A surface made mostly of loops poses a mixed chemical problem: a binder has to cover exposed backbone, prolines and aromatic rings while accommodating the charged side chains scattered among them. The site considered here is such a surface, on the endoglucanase of the mussel Mytilus edulis, and the binder is a helical minibinder of 94 residues. All structures and outcomes below are computed predictions rather than measurements, and real binding may differ.

Target sequence: NQKCSGNPRRYNGKSCASTTNYHDSHKGACGCGPASGDAQFGWNAGSFVAAASQMYFDSGNKGWCGQHCGQCIKLTTTGGYVPGQGGPVREGLSKTFMITNLCPNIYPNQDWCNQGSQYGGHNKYGYELHLDLENGRSQVTGMGWNNPETTWEVVNCDSEHNHDHRTPSNSMYGQCQCAHQ

Starting binder: LVPMDELLKRIRELIKEFEDYEGSLPNIDERFPSFPKEVRQLLKRNRFYSESFEVMLKDMDPDGPPTEADQKEIREEYADFQEKLKRFKELMAQ

A model of the two together, with the target as the first chain:
């Protein structure tokens, strides 16, 4: 079921990422919500945003405002998935997600989100990066994505936003507390 | 060792203690750049622990309970969160 191969897993010369999806109402570890309280901005709940696995988020520093907060990652489906953990999707579908949150490397998400050196720099399933994709308005499942295997690359947020406004812009990230650390 | 169910209760209480304390501080985000480096780092660490533990509490599954190794890590992080919150409060009181 997985199309990516090697250590770390690659597909067509590109690095691979595993994905899951989530929904909660919290502003998260990039501070994308009003200054008071723990509520997230409405746009964060409904946009293409993601929680990045611990080592990518902050290099294991265990601090709010990881170094890749606000970065946009273009995910392209491989057509594969982790056996028993996802489902088939057409190869070559792309969407771009802004990192606005953390997927912690501790119980219960360590199988996906722990890419520490004790595992060789990849999670249990062989991926150097995991993105947990915001699905509060079914924006991920509505595309037919069921924890797909993807390739990933860093891209310009504003360029992607101009093509699909569900990817946040840099000015939207500017509202987040971590944009002003 | 405190049983896991009691530890989870204490974790919820510590999250609430931090949230209440942080919420009682006036203009904390505007004041952030003027804080000493140690205070800034402690606020980021306490926010990190609060968020990380909230994700754990939301996502834990009775059909996949924490192993002994998981429990050890959770206890260590809880203890560090306690220490870092205490230190943060001490410095903010000065």
């Amino acid at each position: 079921n997985q199309k990516c191969s090697g250590n770390p897993r690659r597909y067509n010369g590109k690095s691979c990422a595993s994905t899951t999806n989530y929904h909660d109402s919290h502003k998260g570890a990039c501070g994308c919500g009003p200054a008071s309280g723990d509520a997230q901005f409405g746009w964060n709940a409904g946009s293409f945003v993601a929680a990045a696995s611990q080592m990518y988020f902050d290099s294991g520093n265990k601090g709010w405002c990881g170094q890749h907060c606000g970065q946009c990652i273009k995910l392209t489906t491989t057509g594969g998935y982790v056996p028993g953990q996802g489902g088939p999707v057409r190869e070559g579908l792309s969407k771009t997600f802004m990192i606005t949150n953390l997927c912690p490397n501790i119980y219960p998400n360590q199988d996906w989100c722990n890419q520490g050196s004790q595992y060789g720099g990849h999670n249990k399933y062989g991926y150097e990066l995991h993105l947990d994709l915001e699905n509060g308005r079914s924006q991920v499942t509505g595309m037919g994505w069921n924890n797909p295997e993807t390739t990933w690359e860093v891209v310009n947020c504003d360029s992607e936003h101009n093509h699909d406004h569900r990817t946040p812009s840099n000015s939207m990230y500017g509202q987040c507390q971590c944009a002003h650390q | 060792l405190v049983p896991m169910d009691e530890l989870l209760k204490r974790i919820r209480e510590l999250i609430k203690e931090f949230e209440d304390y942080e919420g009682s501080l006036p203009n904390i985000d505007e004041r952030f750049p003027s804080f000493p480096k140690e205070v800034r780092q402690l606020l980021k660490r306490n926010r990190f622990y609060s968020e990380s533990f909230e994700v754990m509490l939301k996502d834990m599954d009775p059909d996949g309970p924490p192993t002994e190794a998981d429990q050890k890590e959770i206890r260590e992080e809880y203890a560090d969160f306690q220490e870092k919150l205490k230190r943060f409060k001490e410095l903010m009181a000065q």

Each trial alters the baseline, meaning the best design so far. Changes always refer to binder residues.

Trial 1. Once E51F is made, the binder is predicted to grip the target more tightly than the starting design does. On helix 3, the binder's Glu51 rests against target Gly28, close to the like charge of Asp38. Phe51 keeps the Gly28 contact and spreads over the target's Ala29, Asn101, Leu102 and Pro104. The gain probably comes from covering this uncharged patch with a ring while removing a repulsion. E51F is carried forward.

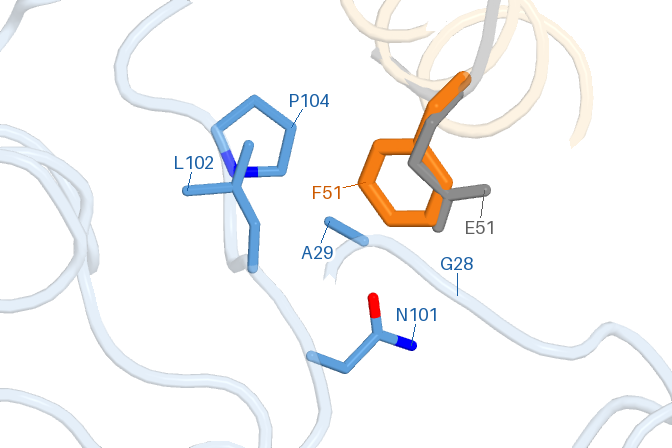
E51F beside target Gly28, Ala29, Asn101, Leu102 and Pro104, with the old side chain gray, the new one orange and target residues blue. In every panel, a dashed line is a polar contact in that particular model; the text goes by what most predictions agree on, which may be fewer bonds.

Trial 2. The takeaway for F48Q with F51W is that predicted binding deteriorates. Phe48, also on the binder's helix 3, lies against target Gln54, Lys62, Gly63 and Leu102. Glutamine trades some of that packing for hydrogen bonds to the backbone of target Gly63 and Trp64. Trp51 bonds to the target's Asn101 and Leu102 but leaves Ala29 and Pro104. The new polar contacts apparently fail to repay the lost packing, though either change could be responsible. Neither is kept.

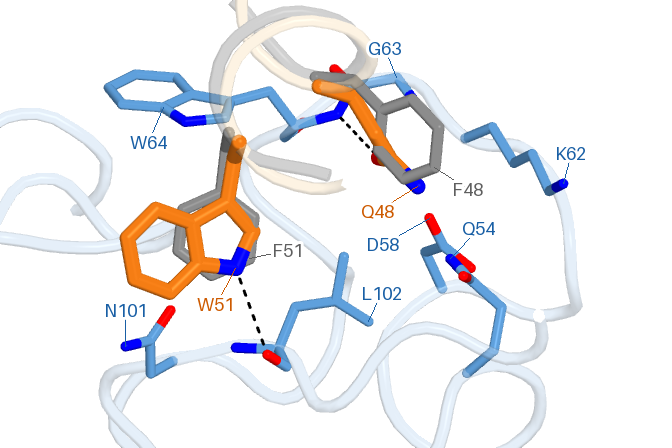
F48Q and F51W among target Gln54, Lys62, Gly63, Trp64, Asn101 and Leu102.

Trial 3. Carrying K44N, the binder is expected to bind like the baseline. Its Lys44, on helix 3, leans on target Gly63 and Trp64. Asparagine gives up Gly63 but stays against Trp64, adding a backbone hydrogen bond there and a hydrogen bond to target Gln181. The exchange seems even, which suggests that a positive charge is dispensable here. Lys44 stays.

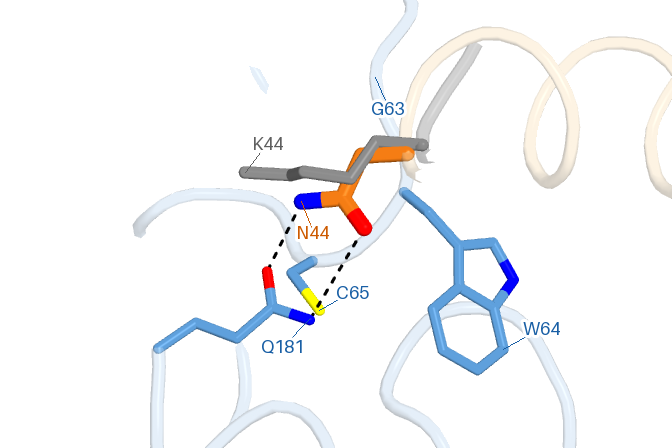
K44N with target Gly63, Trp64, Cys65 and Gln181.

Trial 4. With R45K and S52V in place, the modelled grip is tighter than the baseline's. Both sit on helix 3. The binder's Ser52 only grazes target Pro104 and Ile106, whereas valine settles against Pro104. Lys45 retains arginine's hydrogen bond to the backbone of target Lys62 but makes less contact overall. A nonpolar side chain meeting a proline ring is a plausible source of the gain, although the pair is not separated here. Both changes join the baseline.

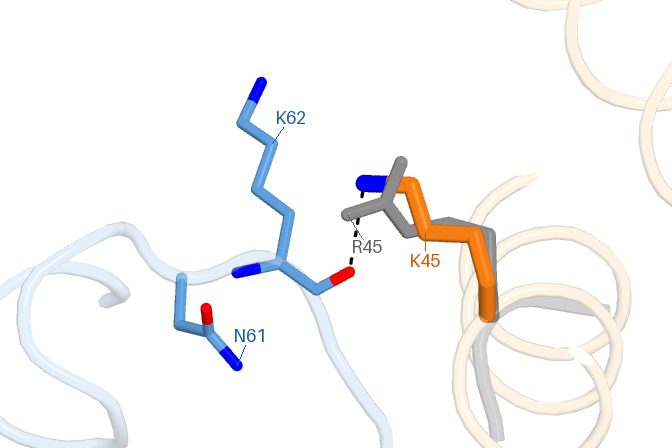
R45K next to target Asn61 and Lys62.

Trial 5. For E54K with D59N, predicted binding holds steady. On helix 3, Lys54 turns a repulsion from target Asp38 into a salt bridge. Further along, Asn59 largely loses the aspartate's packing against target Pro108 and its hydrogen bond to Asn109. The effects may cancel, or both may be small, as is common for polar contacts that compete with water. The baseline is unchanged.

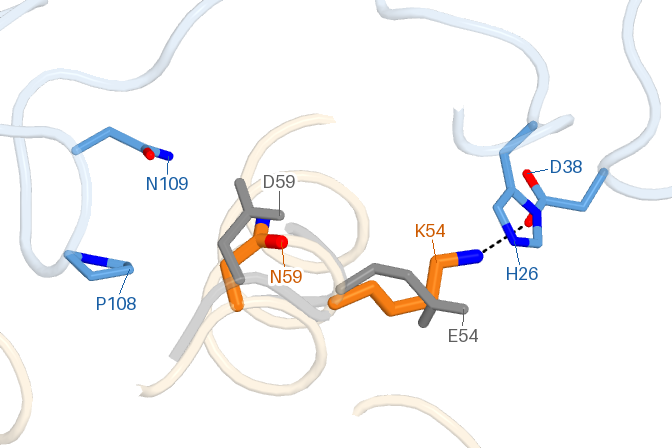
E54K and D59N with target His26, Asp38, Pro108 and Asn109.

Trial 6. A binder carrying K58R and E73Q is computed to bind about as well as the baseline. Where its Lys58, on helix 3, simply touches target Asp24, arginine forms a salt bridge. On helix 4, Gln73 keeps glutamate's contact with target Ile106 and adds a hydrogen bond to Asn105. Packing against the target's Ala29 and Pro108 thins elsewhere, perhaps offsetting these additions. The pair is not adopted.

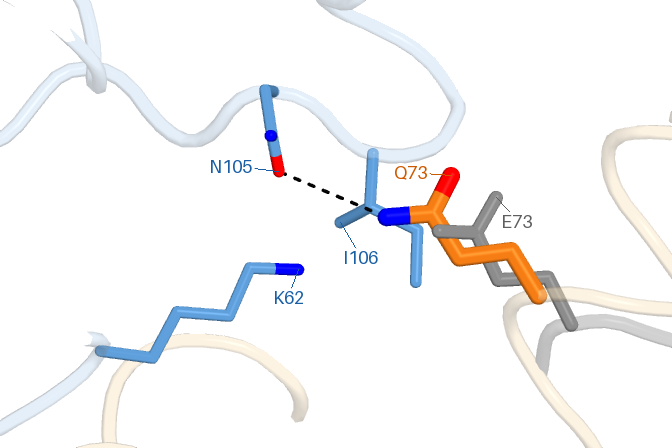
E73Q near target Lys62, Asn105 and Ile106.

Trial 7. Once F32H and F51H are made, the binder is predicted to hold the target about as tightly as the baseline does. His32, on helix 2, loses phenylalanine's contact with target Gln181. His51 covers much the same patch as Phe51 and hydrogen-bonds to target Asn101 and the backbone of Leu102. A polar ring can apparently stand in when the target offers it bonding partners. Both phenylalanines remain.

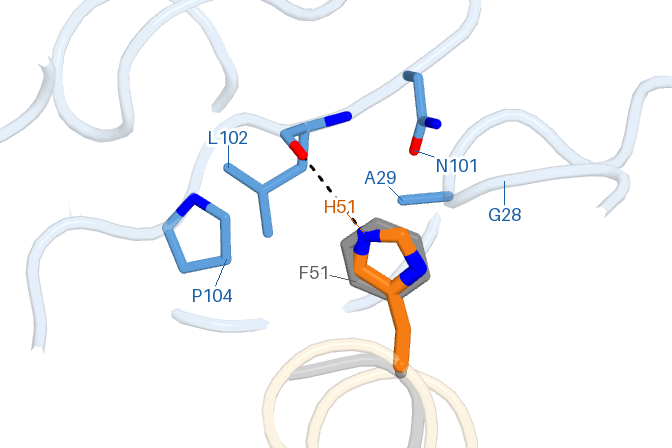
F51H among target Gly28, Ala29, Asn101, Leu102 and Pro104.

Trial 8. The takeaway for K58R with D61N is that predicted binding deteriorates sharply. In the baseline, Lys58 meets target Asp24, and the binder's loop residue Asp61 just brushes target Tyr107. The variant cannot be placed reliably on the target, so contacts cannot explain the drop. Because K58R is tolerated in trial 6, suspicion falls on D61N, possibly through an effect on loop shape. The variant is set aside.

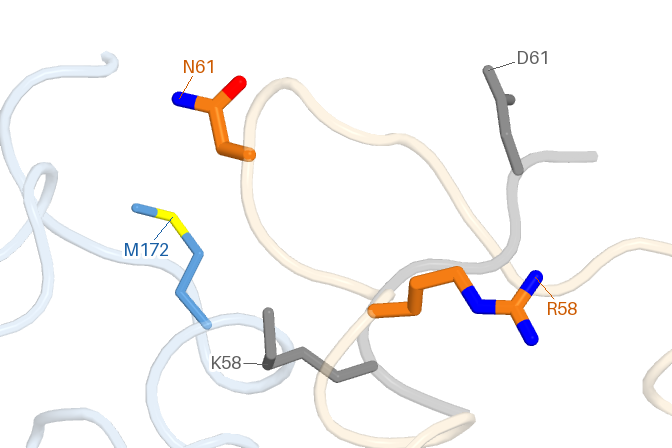
K58R and D61N with target Met172, the baseline binder superimposed on the variant's pose.

Trial 9. Carrying K44L and F51V, the binder is expected to bind worse than the baseline. Leu44 reproduces lysine's packing and backbone hydrogen bond with target Trp64. Val51, however, reaches only target Ala29, abandoning Gly28, Asn101 and Leu102. That loss is the likelier cause, and it suggests that being nonpolar is not enough at position 51 without the reach of a ring. Neither change is retained.

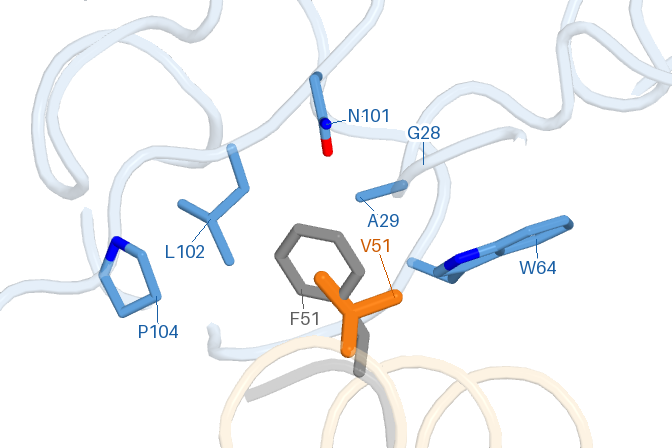
F51V with target Gly28, Ala29, Trp64, Asn101, Leu102 and Pro104.

Trial 10. With P66M and E73Q made, the modelled grip is about as tight as the baseline's. In the binder loop before helix 4, Met66 lies against target Tyr107 as proline does, while a backbone hydrogen bond to that tyrosine shifts from binder Gly64 to Pro65. Gln73 again bonds to target Asn105, and again no benefit is evident. The baseline stands.

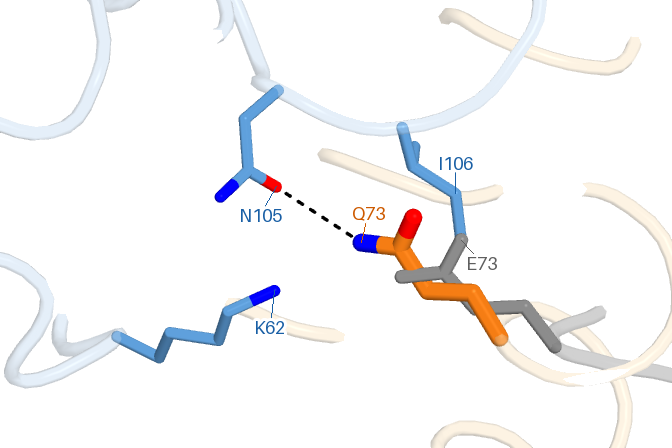
E73Q alongside target Lys62, Asn105 and Ile106.

Trial 11. For F48K, predicted binding deteriorates severely. Lys48 still lies along target Lys62, Gly63 and Leu102, but it loses Gln54, and the binder's Lys45 loses its bond to the target backbone. This single change shows how much the prediction depends on Phe48. A flexible chain probably fills the space less well than a flat ring, and it brings a positive charge close to target Lys62. Phe48 stays.

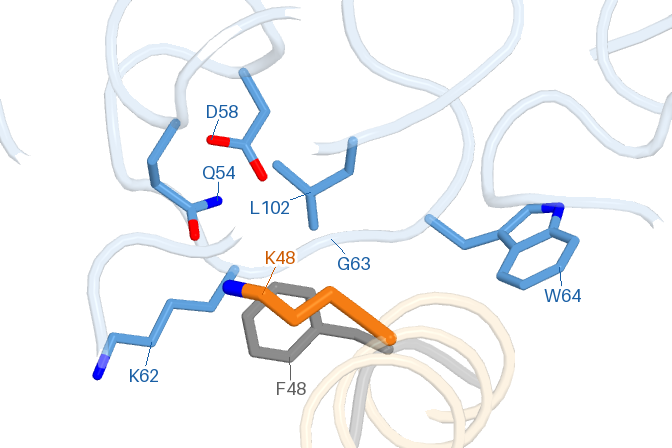
F48K among target Gln54, Asp58, Lys62, Gly63, Trp64 and Leu102.

Trial 12. Carrying K58R and G64D, the binder is computed to bind slightly better than the baseline. Arg58 replaces lysine's simple contact with a salt bridge to target Asp24, and it also lies against and hydrogen-bonds to His26. In the binder's loop, Asp64 keeps glycine's backbone bond to target Tyr107. The arginine's contacts could explain the small gain, but earlier pairs containing K58R show none, so it cannot take sole credit. Both changes are carried forward.

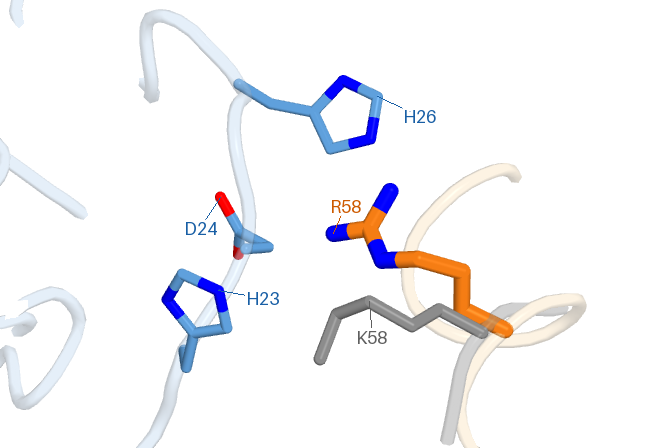
K58R beside target His23, Asp24 and His26.

Trial 13. Once V52S and D70Q are made, the binder is predicted to grip slightly more loosely than the baseline does. On helix 4, Gln70 preserves aspartate's contact with target Tyr107 and its hydrogen bond to Gln110. Ser52 scarcely reaches the target's Pro104 and Ile106, both of which valine covers. Together with trial 4, this points to a modest benefit from nonpolar bulk at position 52. Neither change is kept.

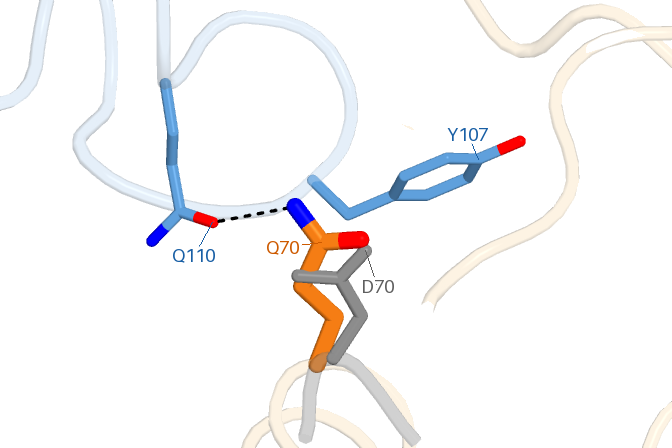
D70Q with target Tyr107 and Gln110.

Trial 14. The takeaway for D29T with R58S is that modelled binding deteriorates. Thr29, on helix 2, loses aspartate's hydrogen bond to target Gln177 and makes only glancing contact. Ser58 has none of arginine's hold on target Asp24 and His26, presumably because it is too short. Separate polar attachments disappear together, so their shares of the loss are unknown. The baseline keeps Asp29 and Arg58.

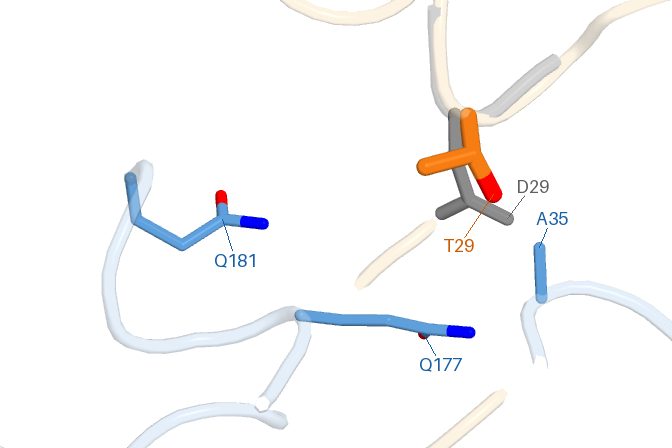
D29T near target Ala35, Gln177 and Gln181.

Trial 15. A binder carrying K44M and F51R is expected to bind far worse than the baseline. Arg51 leaves the patch that phenylalanine covers, turning to target His26 and a salt bridge with Asp24. Met44 still touches target Trp64 but loses the backbone bond and the contacts with Cys65 and Gln181. Since position 44 tolerates asparagine, the vacated patch is the more probable cause, though methionine may contribute. Both changes are dropped.

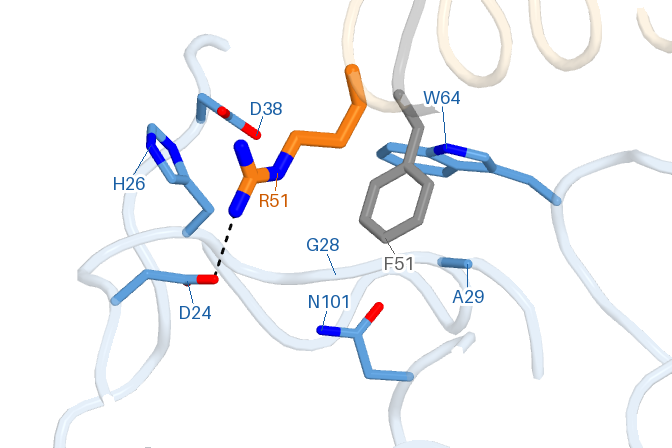
F51R with target Asp24, His26, Gly28, Ala29 and Asn101.

Trial 16. With F51H and M60D in place, the predicted grip is about as tight as the baseline's. His51 again occupies phenylalanine's patch and bonds to target Asn101 and the Leu102 backbone, supporting the idea that a similarly sized ring suffices. In the binder's loop, Asp60 keeps methionine's contact with target Tyr107 and adds a hydrogen bond to it. The baseline stays as it is.

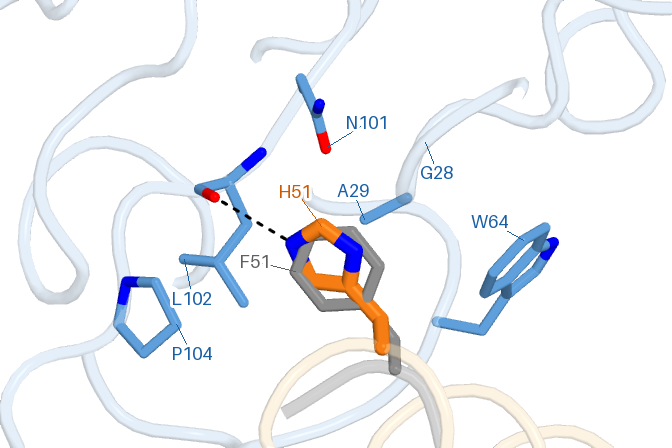
F51H beside target Gly28, Ala29, Trp64, Asn101, Leu102 and Pro104.

Trial 17. For F32I with P66F, computed binding deteriorates steeply. In the baseline, Phe32 rests on target Gln181 and Pro66 on target Tyr107. The variant has no dependable placement, leaving no new contacts to interpret. Each position accepts another substitution in an earlier trial, so the trouble may lie in these particular shapes: a branched side chain in helix 2, or a bulky ring in the loop. Neither is adopted.

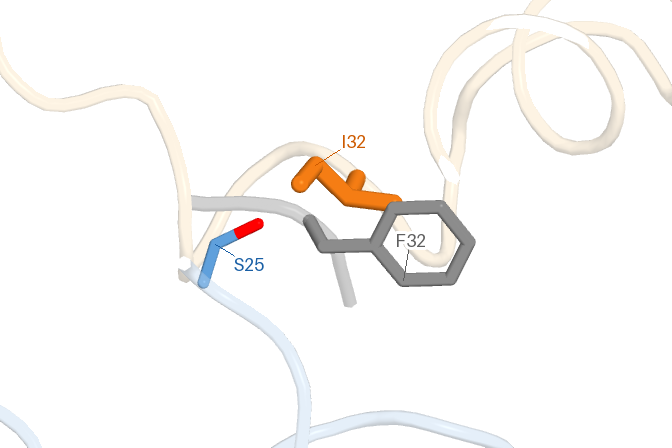
F32I with target Ser25, the baseline binder superimposed on the variant's pose.

Trial 18. Carrying D59N and E77D, the binder is predicted to bind like the baseline. Asn59 loses the hydrogen bond to target Asn109 and most of the contact with Pro108. On helix 4, the shorter Asp77 gives up glutamate's salt bridge to target Lys62 and draws back from Ile106. These contacts appear to contribute little, perhaps because water readily replaces the polar ones. The baseline is retained.

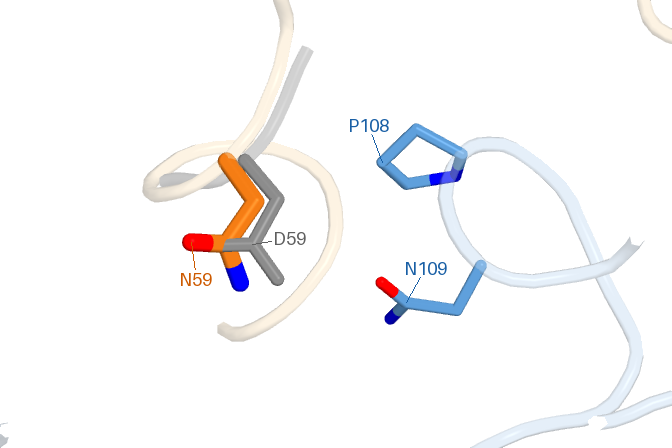
D59N next to target Pro108 and Asn109.

The best design overall comes from trial 12 and carries R45K, E51F, S52V, K58R and G64D. It is predicted to bind far better than the starting design, and its interface is modelled with confidence.

Final binder: LVPMDELLKRIRELIKEFEDYEGSLPNIDERFPSFPKEVRQLLKKNRFYSFVFEVMLRDMDPDDPPTEADQKEIREEYADFQEKLKRFKELMAQ

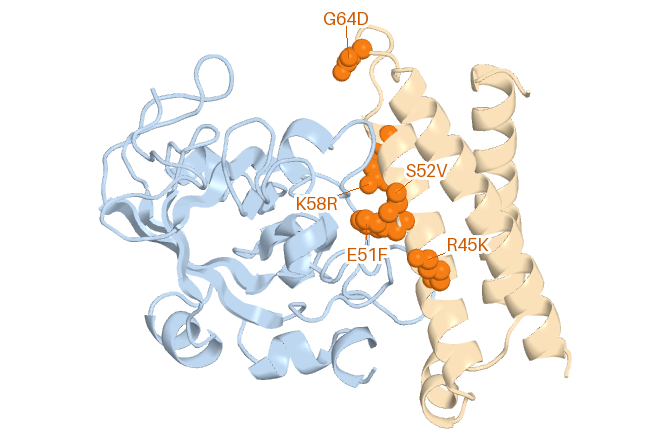
The whole final complex, with the target pale blue, the binder pale orange and the side chains that differ from the start shown as orange spheres.

The predictions favor a binder whose helix 3 presents aromatic rings to the target's loops. Position 48 does best with phenylalanine, set against target Gln54, Lys62, Gly63 and Leu102. Position 51 suits a medium-sized ring over target Gly28, Ala29, Asn101 and Leu102, with phenylalanine best supported and histidine apparently comparable. Evidence from paired changes also favors a small nonpolar residue such as valine at 52, facing target Pro104 and Ile106, and a long, positively charged one at 58, facing target Asp24.

Around this core, the favored design keeps binder Asp29 against target Gln177, position 44 against target Trp64, and the loop before helix 4 against target Tyr107. Extra salt bridges or hydrogen bonds at binder positions 54, 60 and 73 bring no evident predicted gain. The main things to avoid are lysine at 48, charged or small side chains at 51, and trading ring packing for polar contacts. D61N and the combination of F32I with P66F also call for caution, since the variants carrying them have no reliable predicted fit to the target.